# Exploring a minibinder's interface with a DarT domain-containing protein

The target is a DarT domain-containing protein from Gammaproteobacteria: MIRDGRLIYHLSALENLESILQHGLQPRCELSNDGFEDVADGEILDSRANHSLDLYVPFHFFAKNPFDYGVQRSYPNKDFVLIAIRRSTARANGWQIVPTHPLAEQGYQILDYDAGFLAIDWELMEERDYDDRACKVACMAECLSPTSVNPNLIFCIYVKNARVKAVVDRLLNSHNVECHVDINPAMFVGE

The starting design is an 82-residue minibinder: MKLTKKDLEILLELIKGDPKDNKKFQEFRSYIQKGLKKQGAKSLSQTEKNLARVLLGAKDQEEFKKKAKEYAKELEEEIEKR

Predicted structure:
């Protein structure tokens, strides 16, 4: 059950991980783009009509949500990582929640964590029916950091396979970041 | 999005003013939200970005005043530079 999960997730291209370890995971509005591959700025998925969320670092409540699925489909030759943070860490740091996707012409609302968590339609999200617009919008709920996310907040990193794990392990070691790296192919698009 | 000096003065008025007139707060938040939707936040100063985040996340002017208080001095300085 997604509601009972302990983590939130941020999908990133593997090529961006070194910058993330050096500078933190930054809101899109802060990206300098020197060597950073902004797959989230890739206008390949859906309309970028709501840029106001570029003030935040977004996290999703489950892997392979409609946004992350689309990114991976659009870049089938890129390696990705899922950066996982505890929901309790997000709550303690005063992160906020947008309980439905901001594709709505008007009315996304950014709510305090507890109010936002209650406002998410968890039963609808659990259906994972991306052909149903209401379900898709619910599945794309986000938890929002208003600041860059320090690497020391990372609980663990998920990767698709051992080759990617080897790269991530080397990067963590060279930047003195301690976190677990877990191979979990089911969390990524592809077979 | 580029904020004008007048926009910054309105932000300061919302921080210092009487929260009884929540309509003005809601209208200004909607104005900022529309501008950010179209143009994003890259052109905003750090003070402007911080105030925008507080503005978007506040349910009413009373909450905005409370959360934006720490930026009031920086906002005054930003207005004076312009």
């Amino acid at each position: 059950m997604i509601r009972d999960g302990r983590l939130i997730y941020h999908l990133s291209a593997l090529e961006n991980l070194e910058s993330i370890l050096q500078h933190g995971l930054q809101p899109r509005c802060e990206l300098s783009n020197d060597g950073f591959e902004d797959v989230a700025d890739g206008e390949i998925l859906d309309s970028r009509a709501n840029h106001s969320l570029d003030l935040y670092v977004p996290f999703h409540f489950f892997a392979k949500n409609p946004f992350d699925y689309g990114v991976q489909r659009s870049y089938p030759n890129k390696d990705f990582v899922l950066i996982a943070i505890r929901r309790s860490t997000a709550r303690a740091n005063g992160w906020q929640i947008v309980p439905t996707h901001p594709l709505a012409e008007q009315g996304y609302q950014i709510l305090d964590y507890d109010a936002g968590f209650l406002a998410i339609d968890w039963e609808l999200m659990e259906e994972r029916d991306y052909d149903d617009r209401a379900c898709k919008v619910a599945c794309m709920a986000e938890c929002l950091s208003p600041t860059s996310v320090n690497p020391n907040l990372i609980f663990c990193i998920y990767v698709k396979n051992a080759r990617v794990k080897a790269v991530v392990d080397r990067l963590l070691n060279s930047h003195n970041v301690e976190c677990h790296v877990d191979i979990n192919p089911a969390m990524f698009v592809g077979e | 999005m580029k904020l004008t000096k007048k926009d910054l003065e309105i932000l300061l008025e919302l921080i210092k003013g009487d929260p009884k007139d929540n309509k003005k707060f809601q209208e200004f938040r909607s104005y900022i939200q529309k501008g950010l939707k179209k143009q994003g936040a890259k052109s905003l100063s750090q003070t402007e970005k911080n105030l925008a985040r507080v503005l978007l996340g506040a349910k009413d002017q009373e909450e905005f005043k409370k959360k934006a208080k720490e930026y009031a001095k920086e906002l005054e300085e930003e207005i004076e530079k312009r």

The target site combines the hydrophobic surfaces of Cys29, Leu55, Tyr56, Tyr108 and Pro146 with acidic Glu30 and Asp112 and several accessible backbone groups. The binder meets it with helices 2, 3 and 4 and the loop after helix 2. All structures and outcomes here are computed predictions, untested by experiment. Each round alters the current lead, the best design so far.

## Round 1: R29Q

Binder Arg29, in helix 2, has no lasting contact with the target. Should R29Q bind worse than the starting design?

Result: Yes, it is predicted to bind worse. Gln29 also finds no partner, so the contacts do not explain the loss.

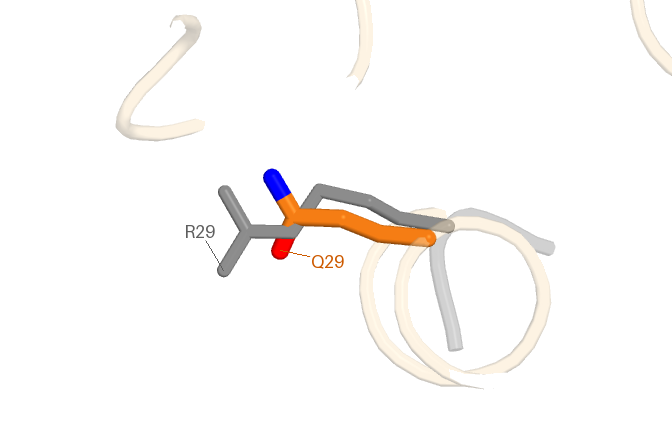
R29Q, with the old side chain gray and the new one orange; target residues, blue in these close-ups, are too distant to appear. Here and below, any dashes link polar atoms that lie close in one sampled model; some don't hold up in repeat predictions, and the text doesn't count them.

## Round 2: K37N/R53L

Binder Lys37, in helix 2, rests against target Asn50 and shares a backbone hydrogen bond with His51. Binder Arg53, in helix 3, lies against target Leu55, Tyr56 and Pro146 and hydrogen-bonds to the Leu55 and Pro146 backbones. Is K37N/R53L an improvement?

Result: No, it is a large predicted step backward. The binder cannot be placed reliably. Leucine's inability to form arginine's hydrogen bonds may matter, though either substitution could contribute.

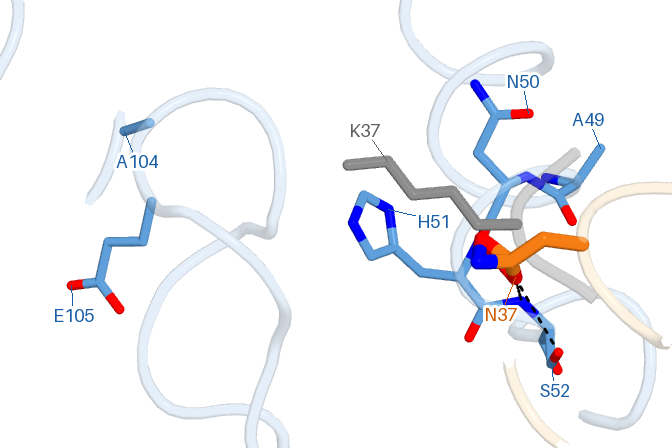
K37N beside target Asn50, His51 and Ser52.

## Round 3: K37E/K42I

Binder Lys37 meets target Asn50 and His51, while the binder's loop residue Lys42 leans on target Cys29. With K37E/K42I, does the binder hold on any differently?

Result: Yes, it is predicted to lose much of its hold. Glu37 meets target Tyr108 instead, and Ile42 only grazes target Cys29 and Leu31. Either the charge reversal or poorer loop packing could be responsible.

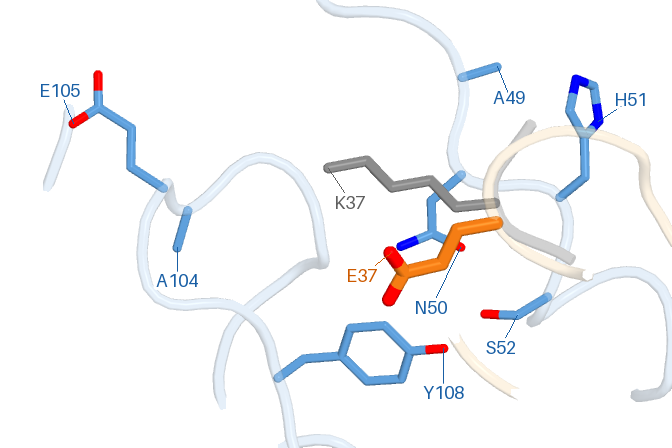
K37E with target Asn50, His51, Glu105 and Tyr108.

## Round 4: L55I

The binder's own Leu55, in helix 3, makes no sustained target contact. How does L55I change binding?

Result: It boosts predicted binding, and this variant becomes the current lead. Ile55 also stays off the target, and binder Ala41 loses its backbone hydrogen bond to target Asp54. The contacts leave the gain unexplained; branching nearer the backbone might adjust how the helices fit together.

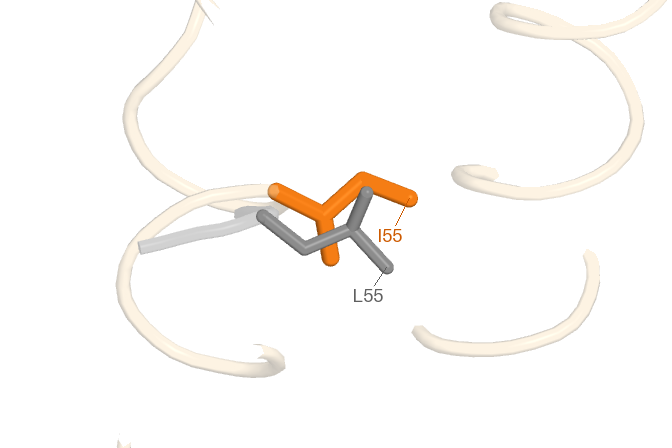
L55I, with no target residue near enough to show.

## Round 5: L36P/E63H

Binder Leu36, in helix 2, brushes target His51, Ser52 and Leu55. Binder Glu63, in helix 4, sits near the similarly charged target Asp112. What does L36P/E63H do to binding?

Result: It greatly impairs predicted binding. Neither new residue keeps a target contact, and hydrogen bonds vanish between binder Lys37 and target His51 and between binder Gln46 and target Glu30. Proline plausibly distorts helix 2, though its effect is not isolated.

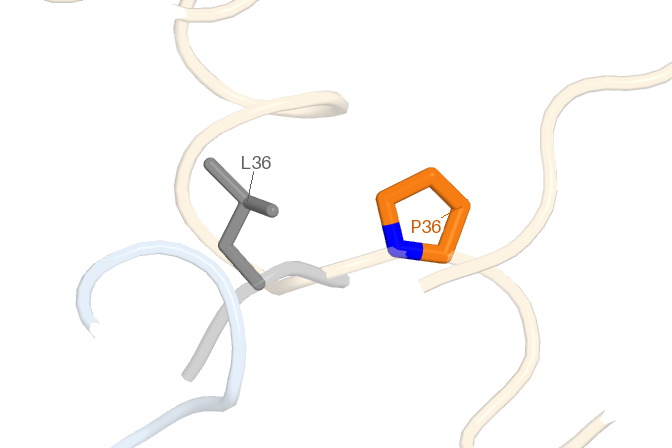
L36P, with the old binder laid onto the new pose and no target residue in range.

## Round 6: K34A/L36F

In binder helix 2, Lys34 has no regular partner, and Leu36 lightly touches target His51, Ser52 and Leu55. What does K34A/L36F do to the interaction?

Result: It loosens the modelled interaction. Phe36 presses against those residues and takes over the His51 backbone bond from binder Lys37, which also leaves target Asn50. Binder Arg53 and Gly57 gain backbone hydrogen bonds to target Tyr56 and Gln96, respectively. Added contacts evidently need not help; the rearrangement or the loss of Lys34 may cost more.

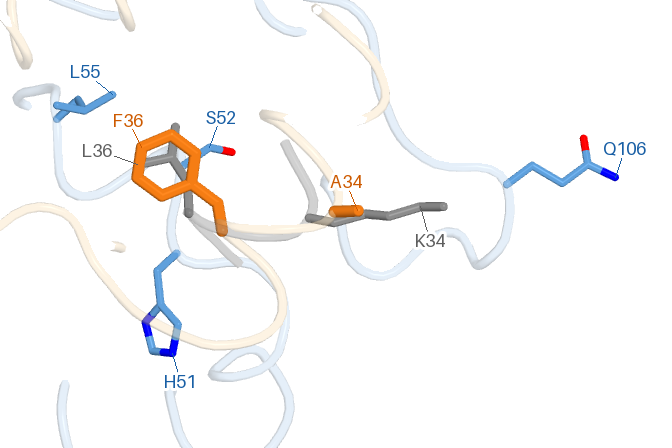
K34A/L36F with target His51, Ser52, Leu55 and Gln106.

## Round 7: G40A

Binder Gly40, in the loop, skims target His51 and Asp54. Should G40A bind worse than the current lead?

Result: Yes, far worse in the prediction. Ala40 skims the same residues, but the His51 backbone bond shifts from binder Lys37 to Leu36, and binder Ala41 comes off target Cys29. The loop may need a backbone shape that glycine adopts more easily.

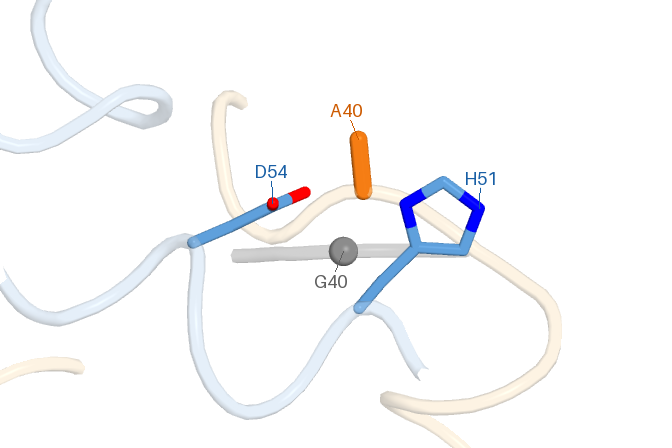
G40A beside target His51 and Asp54.

## Round 8: R53E

Binder Arg53 lies along target Leu55, Tyr56 and Pro146, hydrogen-bonding to the backbone there. Is R53E an improvement?

Result: No, predicted binding falls sharply. No dependable bound arrangement emerges. Glutamate is shorter, negative and unable to donate hydrogen bonds to backbone carbonyls, which probably makes it a poor match.

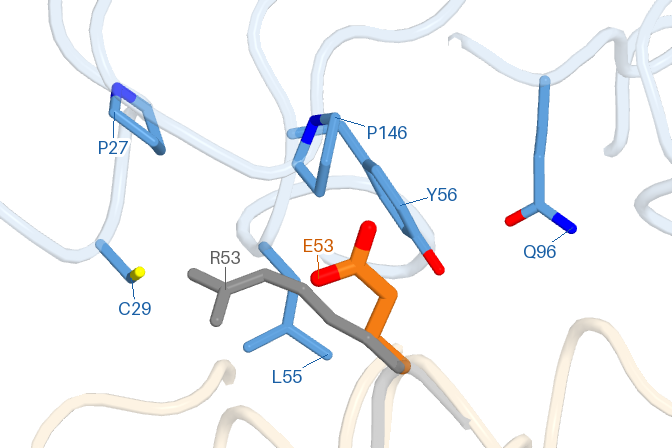
R53E laid onto the earlier design's pose, with target Leu55, Tyr56, Gln96 and Pro146.

## Round 9: R53M

Methionine offers a long, flexible chain where binder Arg53 meets target Leu55, Tyr56 and Pro146. With R53M, does the binder hold on any differently?

Result: Yes, its expected hold is far weaker. Its position on the target becomes uncertain. Hydrophobic length alone seems insufficient, suggesting that arginine's charged, hydrogen-bonding tip matters.

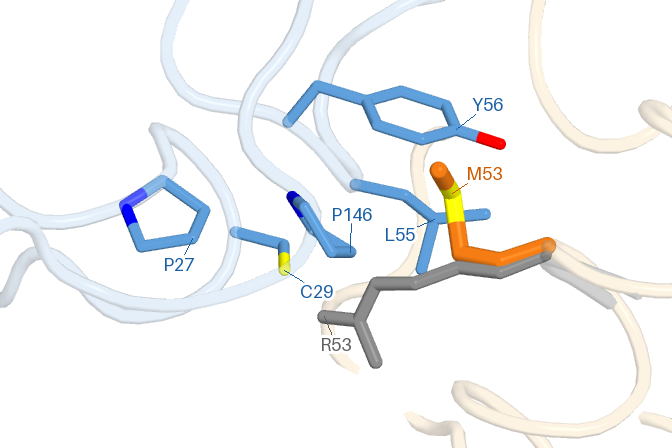
R53M laid onto the earlier design's pose, with target Leu55, Tyr56 and Pro146.

## Round 10: D18E

Binder Asp18 occupies a loop and has no persistent target contact. How does D18E change binding?

Result: It leaves predicted binding about as is, and the substitution is not kept. Glu18 preserves the charge and also stays off the target, which probably explains the tolerance.

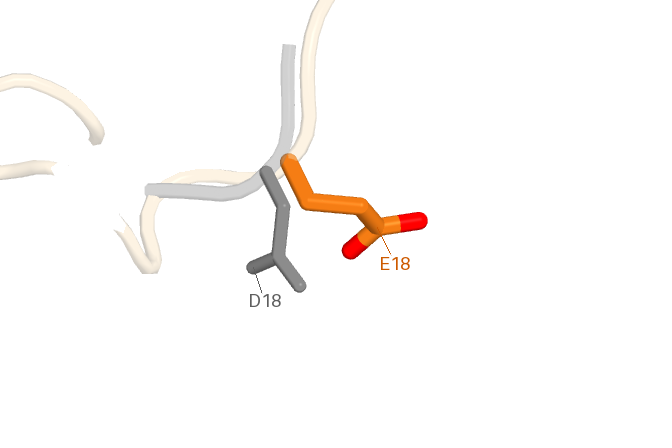
D18E, with no target residue close enough to draw.

## Round 11: Q33E/L56F

Binder Gln33, in helix 2, rests on target Tyr108 and hydrogen-bonds to its backbone. Binder Leu56, in helix 3, grazes target Leu55, Tyr56, Tyr108 and Ile110. What does Q33E/L56F do to binding?

Result: It severely impairs computed binding. The complex has no trustworthy geometry. Glutamate lacks glutamine's hydrogen-bond donor and phenylalanine may crowd the site, but these effects cannot be separated.

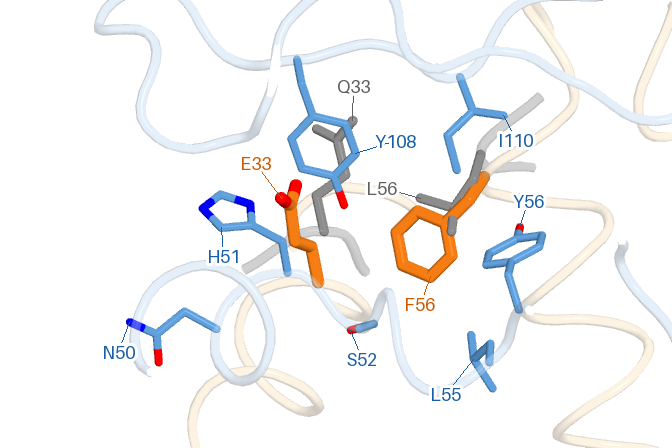
Q33E/L56F with target Leu55, Tyr56, Tyr108 and Ile110.

## Round 12: Q46N/A52F

In binder helix 3, Gln46 hydrogen-bonds to target Glu30, and Ala52 just reaches target Leu55. What does Q46N/A52F do to the interaction?

Result: Nothing notable; the predicted interaction holds, and the current lead stays. The shorter Asn46 loses Glu30, while Phe52 settles against target Leu55. Added packing may offset the missing bond.

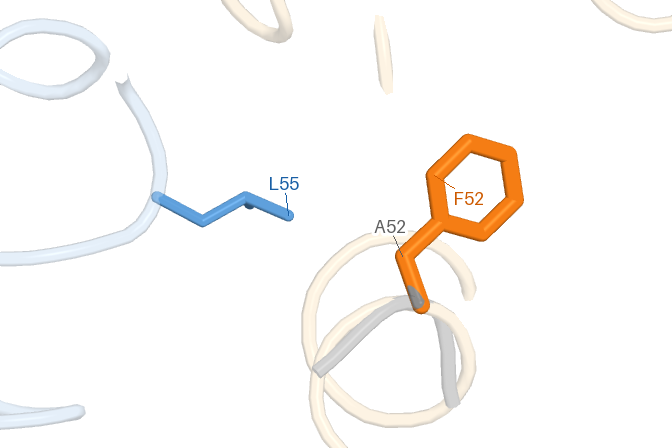
A52F beside target Leu55.

## Round 13: R53S/K59E

Binder Arg53 engages target Leu55, Tyr56 and Pro146, while Lys59, in a binder loop, brushes target Gln109. Should R53S/K59E bind worse than the current lead?

Result: Yes, it is expected to bind far worse. No convincing placement is found. Serine probably falls short of arginine's partners, although the charge reversal at position 59 may contribute.

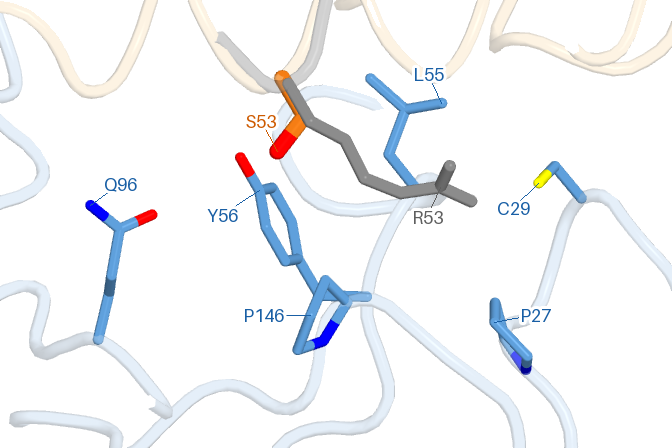
R53S laid onto the earlier design's pose, with target Leu55, Tyr56 and Pro146.

## Round 14: K37S/R53Y

Binder Lys37 contacts target Asn50 and His51, and binder Arg53 spans target Leu55, Tyr56 and Pro146. Is K37S/R53Y an improvement?

Result: No, it is a major predicted setback. The binding mode is unresolved. A rigid ring is unlikely to reproduce arginine's bonding geometry, but Ser37 may share the blame.

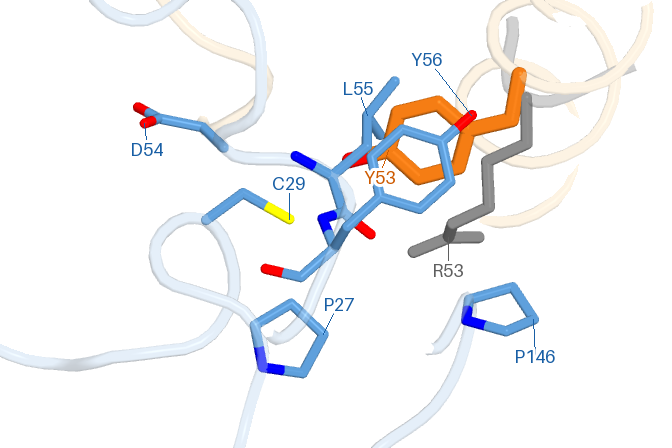
R53Y laid onto the earlier design's pose, with target Asp54, Leu55, Tyr56 and Pro146.

## Round 15: Q39E/R53Q

Binder Gln39, in helix 2, lightly touches target His51, while binder Arg53 bonds to the backbones of target Leu55 and Pro146. With Q39E/R53Q, does the binder hold on any differently?

Result: Yes, it loses much of its modelled hold. No reliable contacts can be assigned. Gln53 can donate hydrogen bonds but may lack the necessary reach or charge; Glu39 could also hurt.

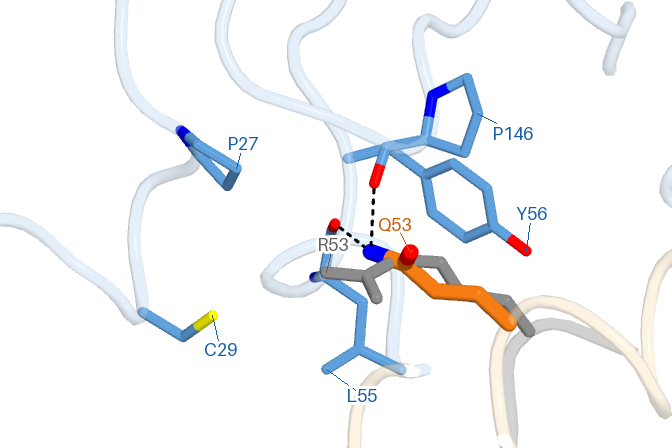
R53Q with target Cys29, Leu55, Tyr56 and Pro146.

## Round 16: L14F/Q39E

Binder Leu14, in helix 1, has no stable target contact, and binder Gln39 skims target His51. How does L14F/Q39E change binding?

Result: It erodes predicted binding. Phe14 stays off the target and Glu39 still skims His51, so the contacts offer no explanation.

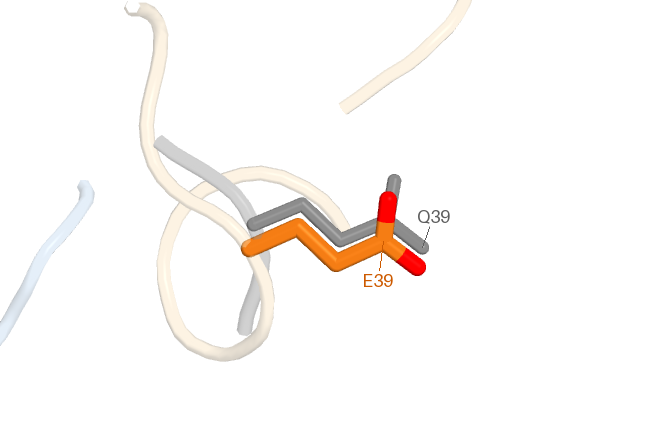
Q39E, with no target residue near enough to be drawn.

## Round 17: V54A/E63D

Binder Val54, in helix 3, has no consistent target partner, and binder Glu63 lies near target Asp112. What does V54A/E63D do to binding?

Result: It enhances predicted binding, and both substitutions join the current lead. Ala54 stays off the target, Asp63 remains near Asp112, and the starting design's backbone hydrogen bond from binder Gly57 to target Gln96 returns. Alanine may favor the helix, or the shorter acid may ease repulsion, but neither is tested alone.

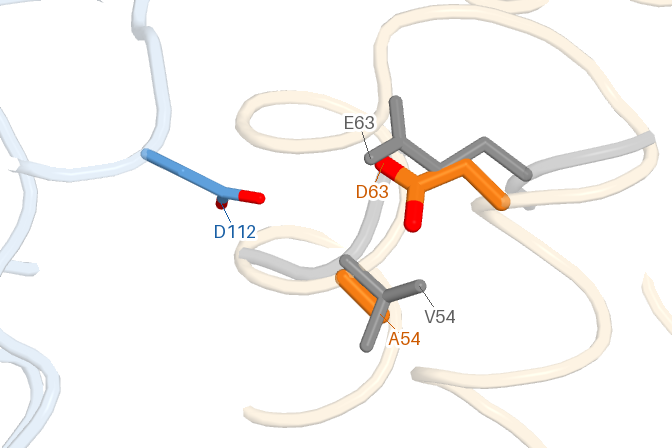
V54A/E63D with target Asp112.

## The final design: V54A/L55I/E63D

The best design overall, predicted to bind far better than the start, is: MKLTKKDLEILLELIKGDPKDNKKFQEFRSYIQKGLKKQGAKSLSQTEKNLARAILGAKDQEDFKKKAKEYAKELEEEIEKR

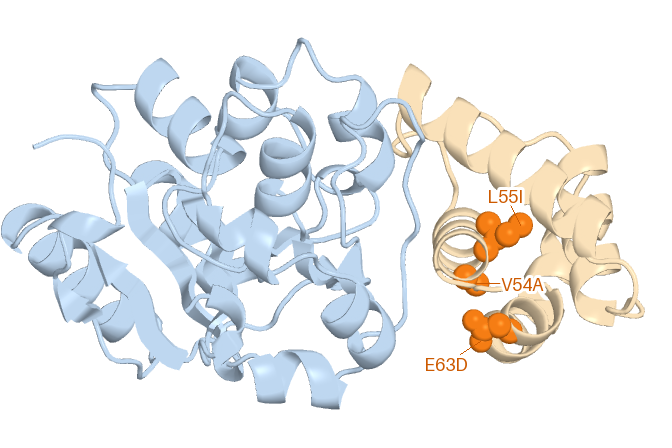
The final complex, with the target pale blue, the binder pale orange and side chains that differ from the start as orange spheres.

## What this target wants from a binder

The predictions favor arginine at binder position 53, where it combines packing against target Leu55, Tyr56 and Pro146 with hydrogen bonds to the backbone. Every variant lacking it fares far worse, including the single substitutions to glutamate and methionine.

Around it, the favored design pairs binder Lys49 and Lys67 in salt bridges with target Glu30 and Asp112, respectively, though neither lysine is varied. Binder Gln33 offers an amide to the target's Tyr108 backbone, and binder Gln46 offers a seemingly more expendable one to Glu30. Binder Ala41 and Lys42 cover target Cys29, and the backbone of binder Gly57 meets target Gln96.

The predictions also favor binder Ile55 and the combination of Ala54 with Asp63, so modest changes just off the interface deserve attention. They favor keeping Gly40 and, less certainly because those substitutions come in pairs, Leu36, Lys37 and Leu56. They argue against proline or new acidic residues on the target-facing side of helix 2, and against assuming that a bulkier side chain will improve the fit.